# Editing an antibody Fv against SdhE

The surface that this antibody Fv covered on SdhE, an FAD assembly factor from Rhodospirillales, ran from the target's N-terminal tail onto neighbouring helices. The tail was largely polar and acidic. The helices offered a patch of alanines and leucines, bordered by glutamates and arginines. Every structure and every effect on binding described here was predicted by computer, not measured.

Target sequence: MTEPTDSDAVAPLRRRLRFRSWHRGTREADLLLGGFADATLDRLDAAQLARYGELLENNDPDLWDWVTERVPVPADCDSDVMRLLIDYARTRGRG

Starting design: VH: QVQLVQSGAEVKKPGASVKVSCKAFGYTSSFDFVHWVRQAPGQGLEWVGWIFYGIGVTNYAQKFQGRVTMTRDTSISTAYMELSRLRSDDTAVYYCARGSLSRPGDVIWGQGTMVTVSS VL: DIQMTQSPSSVSASVGDRVTIACRASESIGNDLNWYQQRPGKAPQLLIYAASNLQSGVPSRFSGSGSGTDFTLTINSLQPEDFATYYCQQTGSQRYTFGGGTKLEIK

Residues are numbered sequentially along each chain, not by an antibody scheme. Each trial edited the current lead, the best design up to that point, beginning with the starting design.

## Trial 1: heavy-chain Ser30Arg

Heavy-chain Ser30Arg, in CDR-H1, made predicted affinity fall sharply. The serine had hydrogen-bonded to the target's Glu57, whereas the arginine variant could not be placed reliably on the target. Arginine can pair with glutamate, but it was probably too long for a site suited to a short hydroxyl side chain.

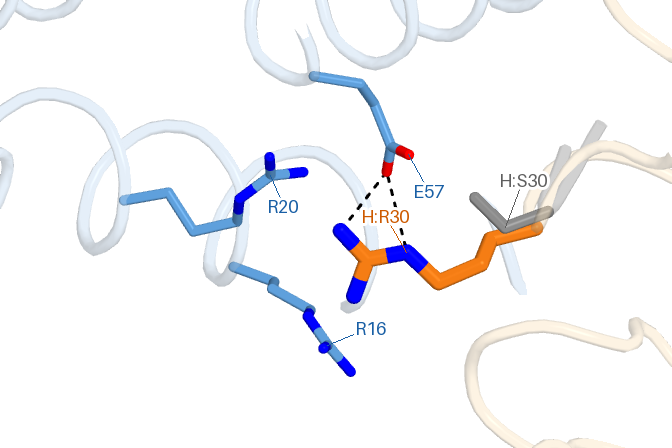
Heavy-chain Ser30Arg, with the old side chain in gray, the new one in orange, and target Arg16, Arg20 and Glu57 in blue. Throughout, dashed lines are the polar contacts of just the one model drawn; only those that persist from model to model count as bonds in the text.

## Trial 2: heavy-chain Ile55Tyr + light-chain Asn34Met

With heavy-chain Ile55Tyr + light-chain Asn34Met, predicted affinity was much lower. Ile55 in CDR-H2 had rested against the target's Arg16, and Asn34 in CDR-L1 had grazed its Thr2. No dependable complex emerged. Either larger side chain may have crowded the interface, but their effects could not be separated.

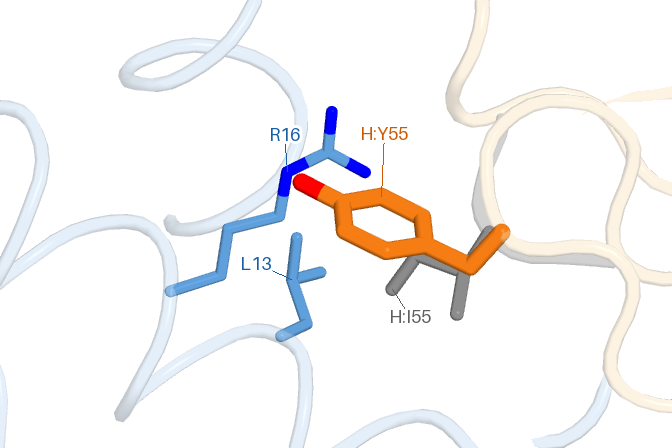
Heavy-chain Ile55Tyr, overlaid on the earlier pose, with target Leu13 and Arg16.

## Trial 3: heavy-chain Ser102Asp

Heavy-chain Ser102Asp left the design far less likely to bind, by the model. This CDR-H3 serine had nestled against the target's Ala50 and Arg51, with a backbone hydrogen bond to Arg51 and a hydrogen bond to Glu54. The variant's position was uncertain, plausibly because aspartate brought a negative charge next to that glutamate.

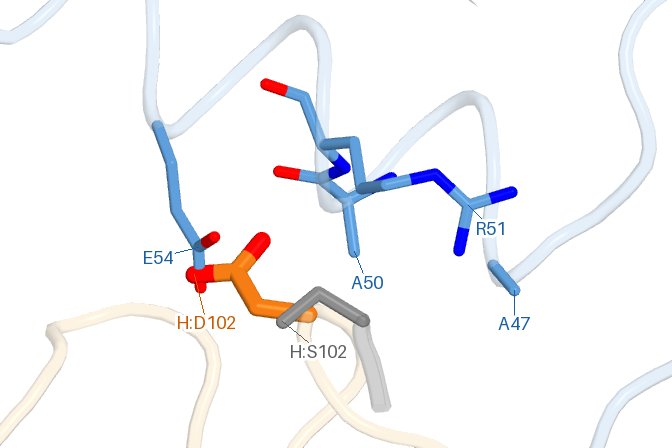
Heavy-chain Ser102Asp, overlaid on the earlier pose, with target Ala47, Ala50, Arg51 and Glu54.

## Trial 4: heavy-chain Tyr27Asn

Predicted affinity fell steeply with heavy-chain Tyr27Asn. The tyrosine had made no lasting contact with the target, and the variant gave no trustworthy complex, so contacts did not explain the loss. The ring may have supported the shape of CDR-H1.

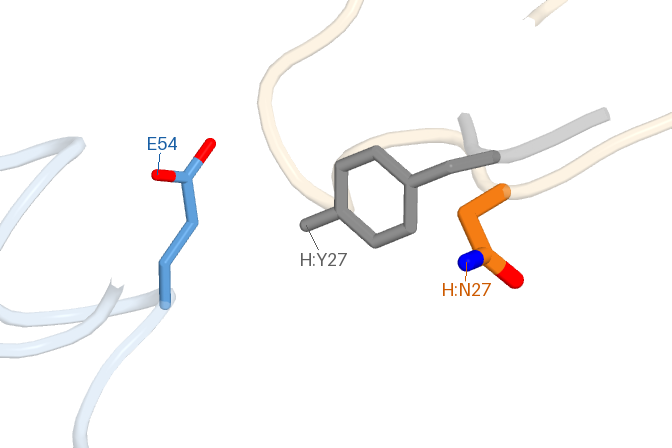
Heavy-chain Tyr27Asn, overlaid on the earlier pose, with target Glu54.

## Trial 5: heavy-chain Phe31Tyr + light-chain Asn34Asp

With heavy-chain Phe31Tyr + light-chain Asn34Asp, predicted affinity rose, and this variant became the current lead. Phe31 in CDR-H1 had lain across the target's Leu13, Leu17, Ala50, Gly53 and Glu54, and tyrosine kept all but Leu17. Light-chain Asp34 lost the faint touch on target Thr2, while heavy-chain Leu101 gained contact with target Ala47.

A ring tipped with a hydroxyl may suit a hydrophobic patch with a polar rim, although this trial alone could not credit either edit.

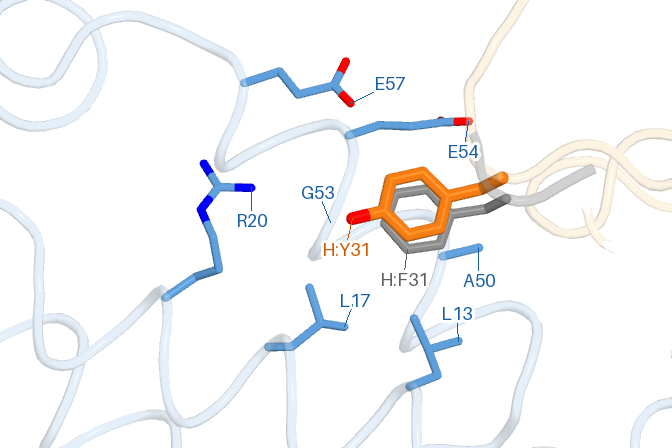
Heavy-chain Phe31Tyr with target Leu13, Leu17, Arg20, Ala50, Gly53, Glu54 and Glu57.

## Trial 6: heavy-chain Tyr31Phe + Leu101Glu

Heavy-chain Tyr31Phe + Leu101Glu gave far lower predicted affinity than the current lead. Tyr31 had covered the helical patch, and Leu101 in CDR-H3 had sat on the target's Ala46, Ala47 and Ala50. The new contacts were unresolved. Since the starting design had tolerated phenylalanine, the likelier cause was glutamate, whose charge would find no partner among alanines.

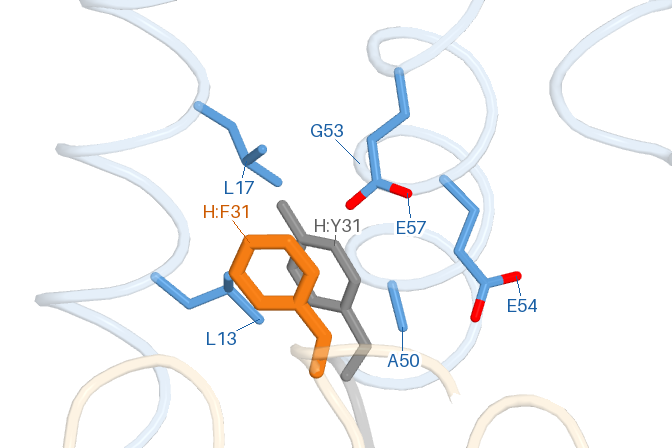
Heavy-chain Tyr31Phe, overlaid on the earlier pose, with target Leu13, Leu17, Ala50, Gly53, Glu54 and Glu57.

## Trial 7: heavy-chain Leu101Phe + light-chain Gln94Glu

The model rated heavy-chain Leu101Phe + light-chain Gln94Glu much less likely to bind. Leu101 had fitted against the target's alanines, and Gln94 in CDR-L3 had hydrogen-bonded to its Ser7. The variant had no clear binding arrangement. A rigid ring may have fitted poorly, or the acidic tail may have repelled the glutamate.

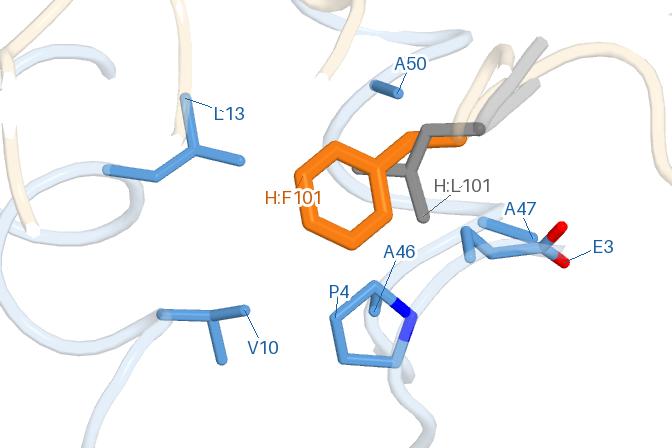
Heavy-chain Leu101Phe with target Glu3, Pro4, Val10, Leu13, Ala46, Ala47 and Ala50.

## Trial 8: heavy-chain Ser29Arg + Phe52Lys

A large fall in predicted affinity followed heavy-chain Ser29Arg + Phe52Lys. Ser29 in CDR-H1 had hydrogen-bonded to the target's Glu54, and Phe52 in CDR-H2 had leaned on its Leu13. The variant could not be positioned with confidence. Long, charged side chains probably substituted poorly for a close polar contact, a hydrophobic one, or both.

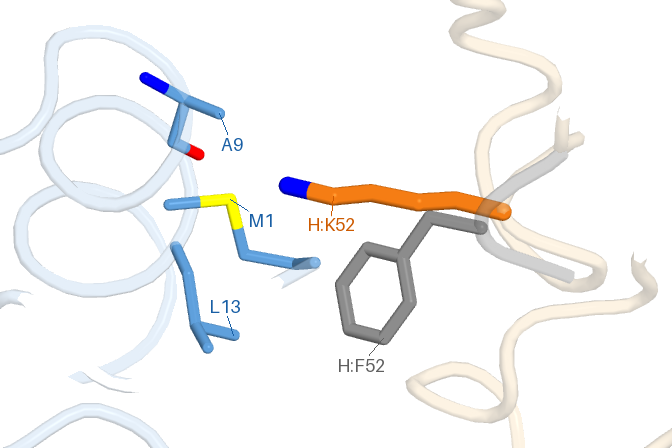
Heavy-chain Phe52Lys, overlaid on the earlier pose, with target Met1, Ala9 and Leu13.

## Trial 9: light-chain Tyr96Trp

Predicted affinity was far lower with light-chain Tyr96Trp. This CDR-L3 tyrosine had pressed against the target's Met1 and Thr2, while tryptophan yielded no reliable complex. Being aromatic was apparently not enough, perhaps because tryptophan is wider and lacks the hydroxyl.

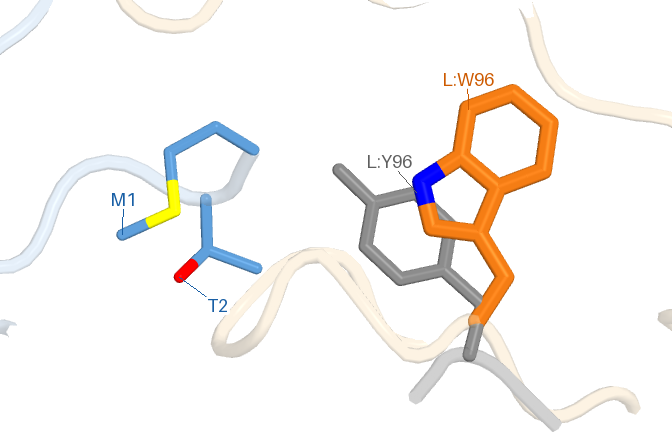
Light-chain Tyr96Trp, overlaid on the earlier pose, with target Met1 and Thr2.

## Trial 10: heavy-chain Trp50Val + Ser102Asp

Heavy-chain Trp50Val + Ser102Asp made binding much less likely, by the model. Trp50 in CDR-H2 had only brushed the target's Ala9, whereas Ser102 had hydrogen-bonded to its Arg51 and Glu54. The resulting interface was uncertain. Aspartate alone had been very costly in trial 3, so little could be inferred about valine.

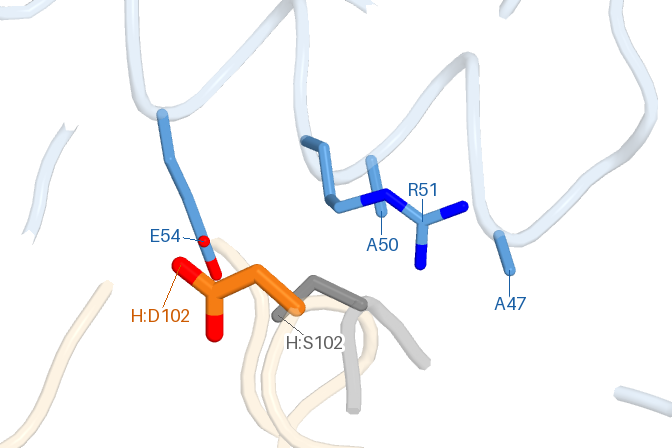
Heavy-chain Ser102Asp, overlaid on the earlier pose, with target Ala47, Ala50, Arg51 and Glu54.

## Trial 11: heavy-chain Ser102Ile

With heavy-chain Ser102Ile, predicted affinity fell a long way. Isoleucine has no hydroxyl to offer the target's Glu54, and its branched bulk may have crowded target Ala50 and Arg51, though the modelled complex was too uncertain to show this. Avoiding a negative charge here was evidently not sufficient.

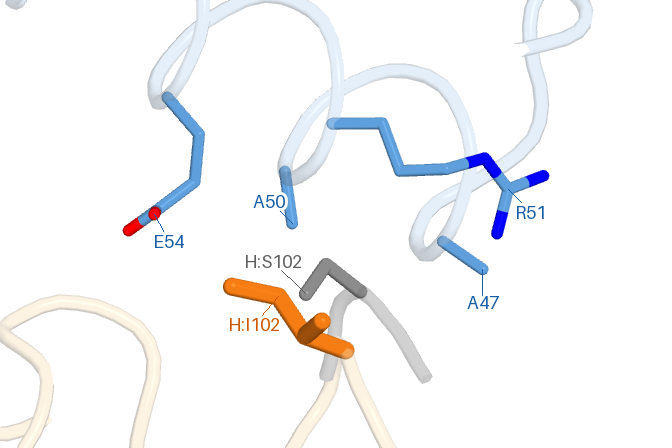
Heavy-chain Ser102Ile with target Ala47, Ala50, Arg51 and Glu54.

## Trial 12: heavy-chain Leu101Gly

Heavy-chain Leu101Gly lowered predicted affinity greatly. It removed the side chain that had covered the target's Ala46, Ala47 and Ala50, and no convincing fit remained. The loss probably reflected missing hydrophobic contact, a more flexible CDR-H3, or both.

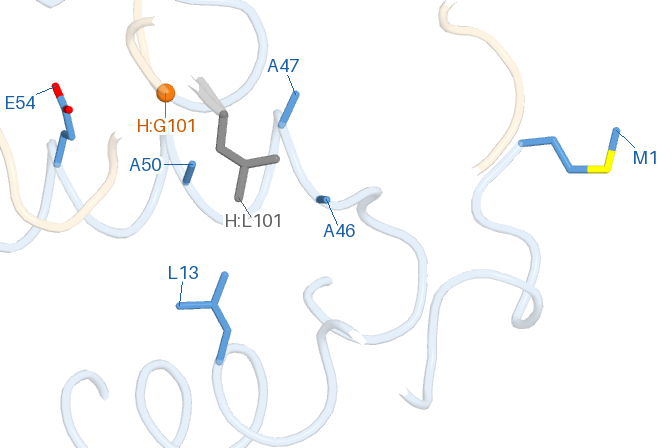
Heavy-chain Leu101Gly with target Met1, Leu13, Ala46, Ala47, Ala50 and Glu54.

## Trial 13: heavy-chain Ile55Thr + Ser102Asn

For heavy-chain Ile55Thr + Ser102Asn, predicted affinity was much lower. Ile55 had lain against the target's Leu13 and Arg16, and Ser102 had hydrogen-bonded to its Arg51 and Glu54. Neither replacement could be placed reliably. Threonine offers less hydrophobic surface, and asparagine needs more room than serine, so either might have been responsible.

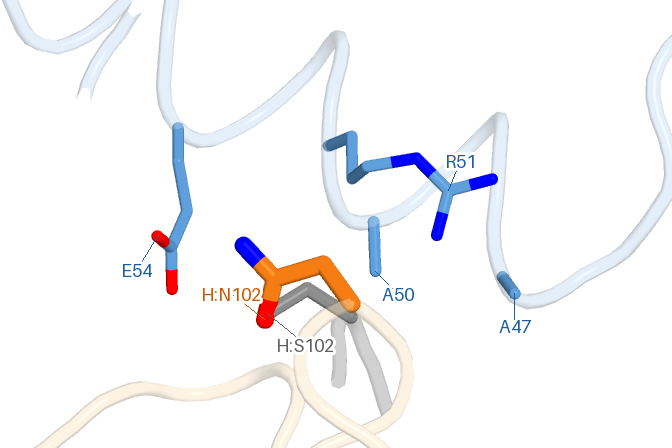
Heavy-chain Ser102Asn with target Ala47, Ala50, Arg51 and Glu54.

## Trial 14: light-chain Asp34Asn

Light-chain Asp34Asn gave higher predicted affinity and was carried forward. The restored asparagine again grazed the target's Thr2. Heavy-chain His35 gained packing and a hydrogen bond with target Glu3, and heavy-chain Trp50 met target Ser7. Meanwhile, heavy-chain Ile55 and Leu101 lost touch with target Leu13 and Ala47, respectively. Removing a negative charge may have let the acidic tail settle closer.

The current lead now differed from the start only by heavy-chain Phe31Tyr, which pointed to that edit as the source of the gain in trial 5.

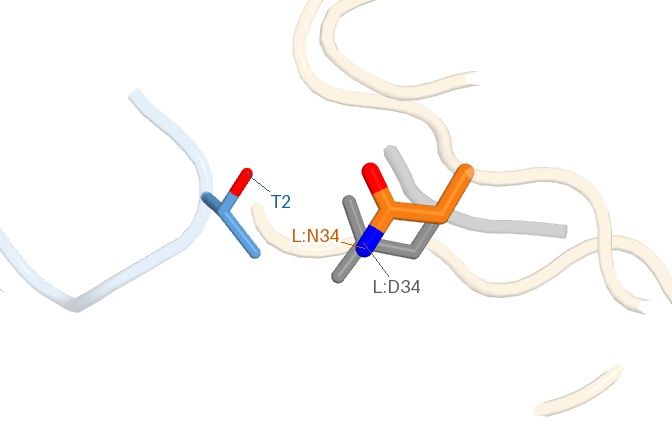
Light-chain Asp34Asn with target Thr2.

## Trial 15: heavy-chain Leu101Tyr

By the model, heavy-chain Leu101Tyr was far less likely to bind than the current lead. Leucine had contacted the target's Ala46 and Ala50, while tyrosine gave no well-defined interface. Together with the glycine result, this suggested a need for a medium-sized hydrophobic side chain.

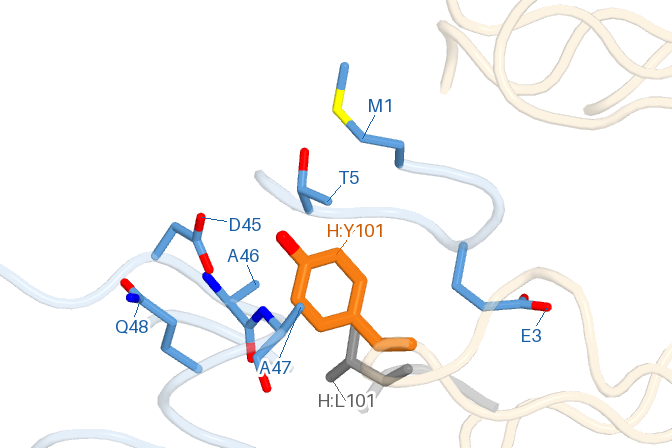
Heavy-chain Leu101Tyr, overlaid on the earlier pose, with target Met1, Glu3, Thr5, Asp45, Ala46, Ala47 and Gln48.

## Trial 16: light-chain Tyr96Trp

Applied to the current lead, light-chain Tyr96Trp made predicted affinity fall sharply again. Here the tyrosine had hydrogen-bonded to the backbone of the target's Thr2 and rested on its Pro4. Tryptophan's contacts could not be established. Its poor showing with either aspartate or asparagine at light-chain position 34 suggested a mismatch with the tail itself.

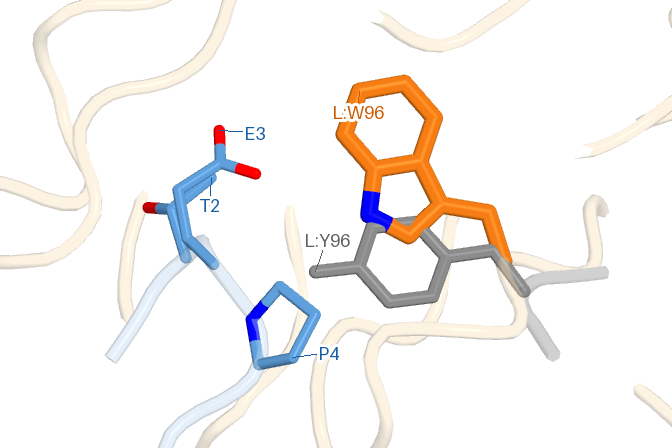
Light-chain Tyr96Trp, overlaid on the earlier pose, with target Thr2, Glu3 and Pro4.

## Trial 17: heavy-chain Gly54Val

Predicted affinity rose with heavy-chain Gly54Val, and the edit was kept. The CDR-H2 glycine had made no consistent target contact, whereas valine reached the target's Arg16. Heavy-chain Tyr31, Phe52 and Ile55 also gained contact with target Leu17, Leu13 and Pro12, respectively. Valine can lie along the hydrocarbon stem of an arginine, and it may have helped seat the neighbouring side chains on the helix.

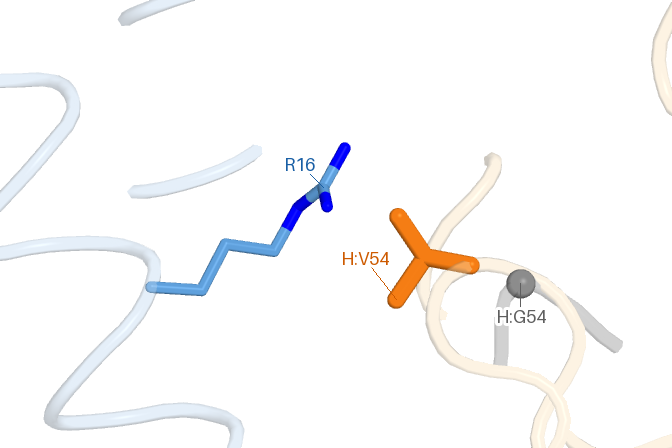
Heavy-chain Gly54Val with target Arg16.

## What this target wants from a binder

The best design overall came from trial 17. It differed from the start by heavy-chain Phe31Tyr + Gly54Val, its predicted affinity was far higher, and its interface was modelled with confidence.

Final design: VH: QVQLVQSGAEVKKPGASVKVSCKAFGYTSSYDFVHWVRQAPGQGLEWVGWIFYVIGVTNYAQKFQGRVTMTRDTSISTAYMELSRLRSDDTAVYYCARGSLSRPGDVIWGQGTMVTVSS VL: DIQMTQSPSSVSASVGDRVTIACRASESIGNDLNWYQQRPGKAPQLLIYAASNLQSGVPSRFSGSGSGTDFTLTINSLQPEDFATYYCQQTGSQRYTFGGGTKLEIK

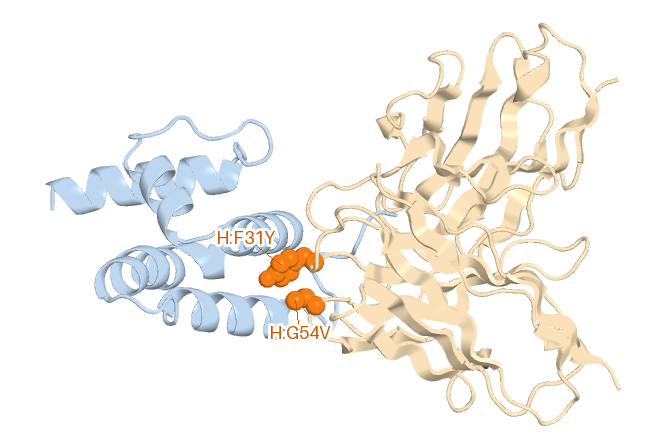
The whole final complex, with the target in pale blue, the binder in pale orange and the side chains that differ from the start as orange spheres.

On the target's helices, the predictions favored well-sized hydrophobic side chains from the heavy chain. These were tyrosine at 31 across the central patch, leucine at 101 on the alanines, and valine at 54 against target Arg16, flanked by heavy-chain Phe52 and Ile55. Serines at heavy-chain positions 29, 30 and 102 supplied hydrogen bonds to target Glu54 and Glu57.

Along the tail, they favored neutral hydrogen-bonding groups. Light-chain Tyr96 bonded to the backbone of target Thr2, light-chain Gln94 to target Asp8, and heavy-chain His35 to target Glu3. Asparagine was preferred to aspartate at light-chain position 34.

The predictions argued against enlarging heavy-chain Ser30 or Ser102, making heavy-chain Leu101 tiny or aromatic, putting tryptophan at light-chain position 96, and adding negative charge near the target's acidic residues. They also favored keeping heavy-chain Tyr27, even though it had no lasting contact with the target.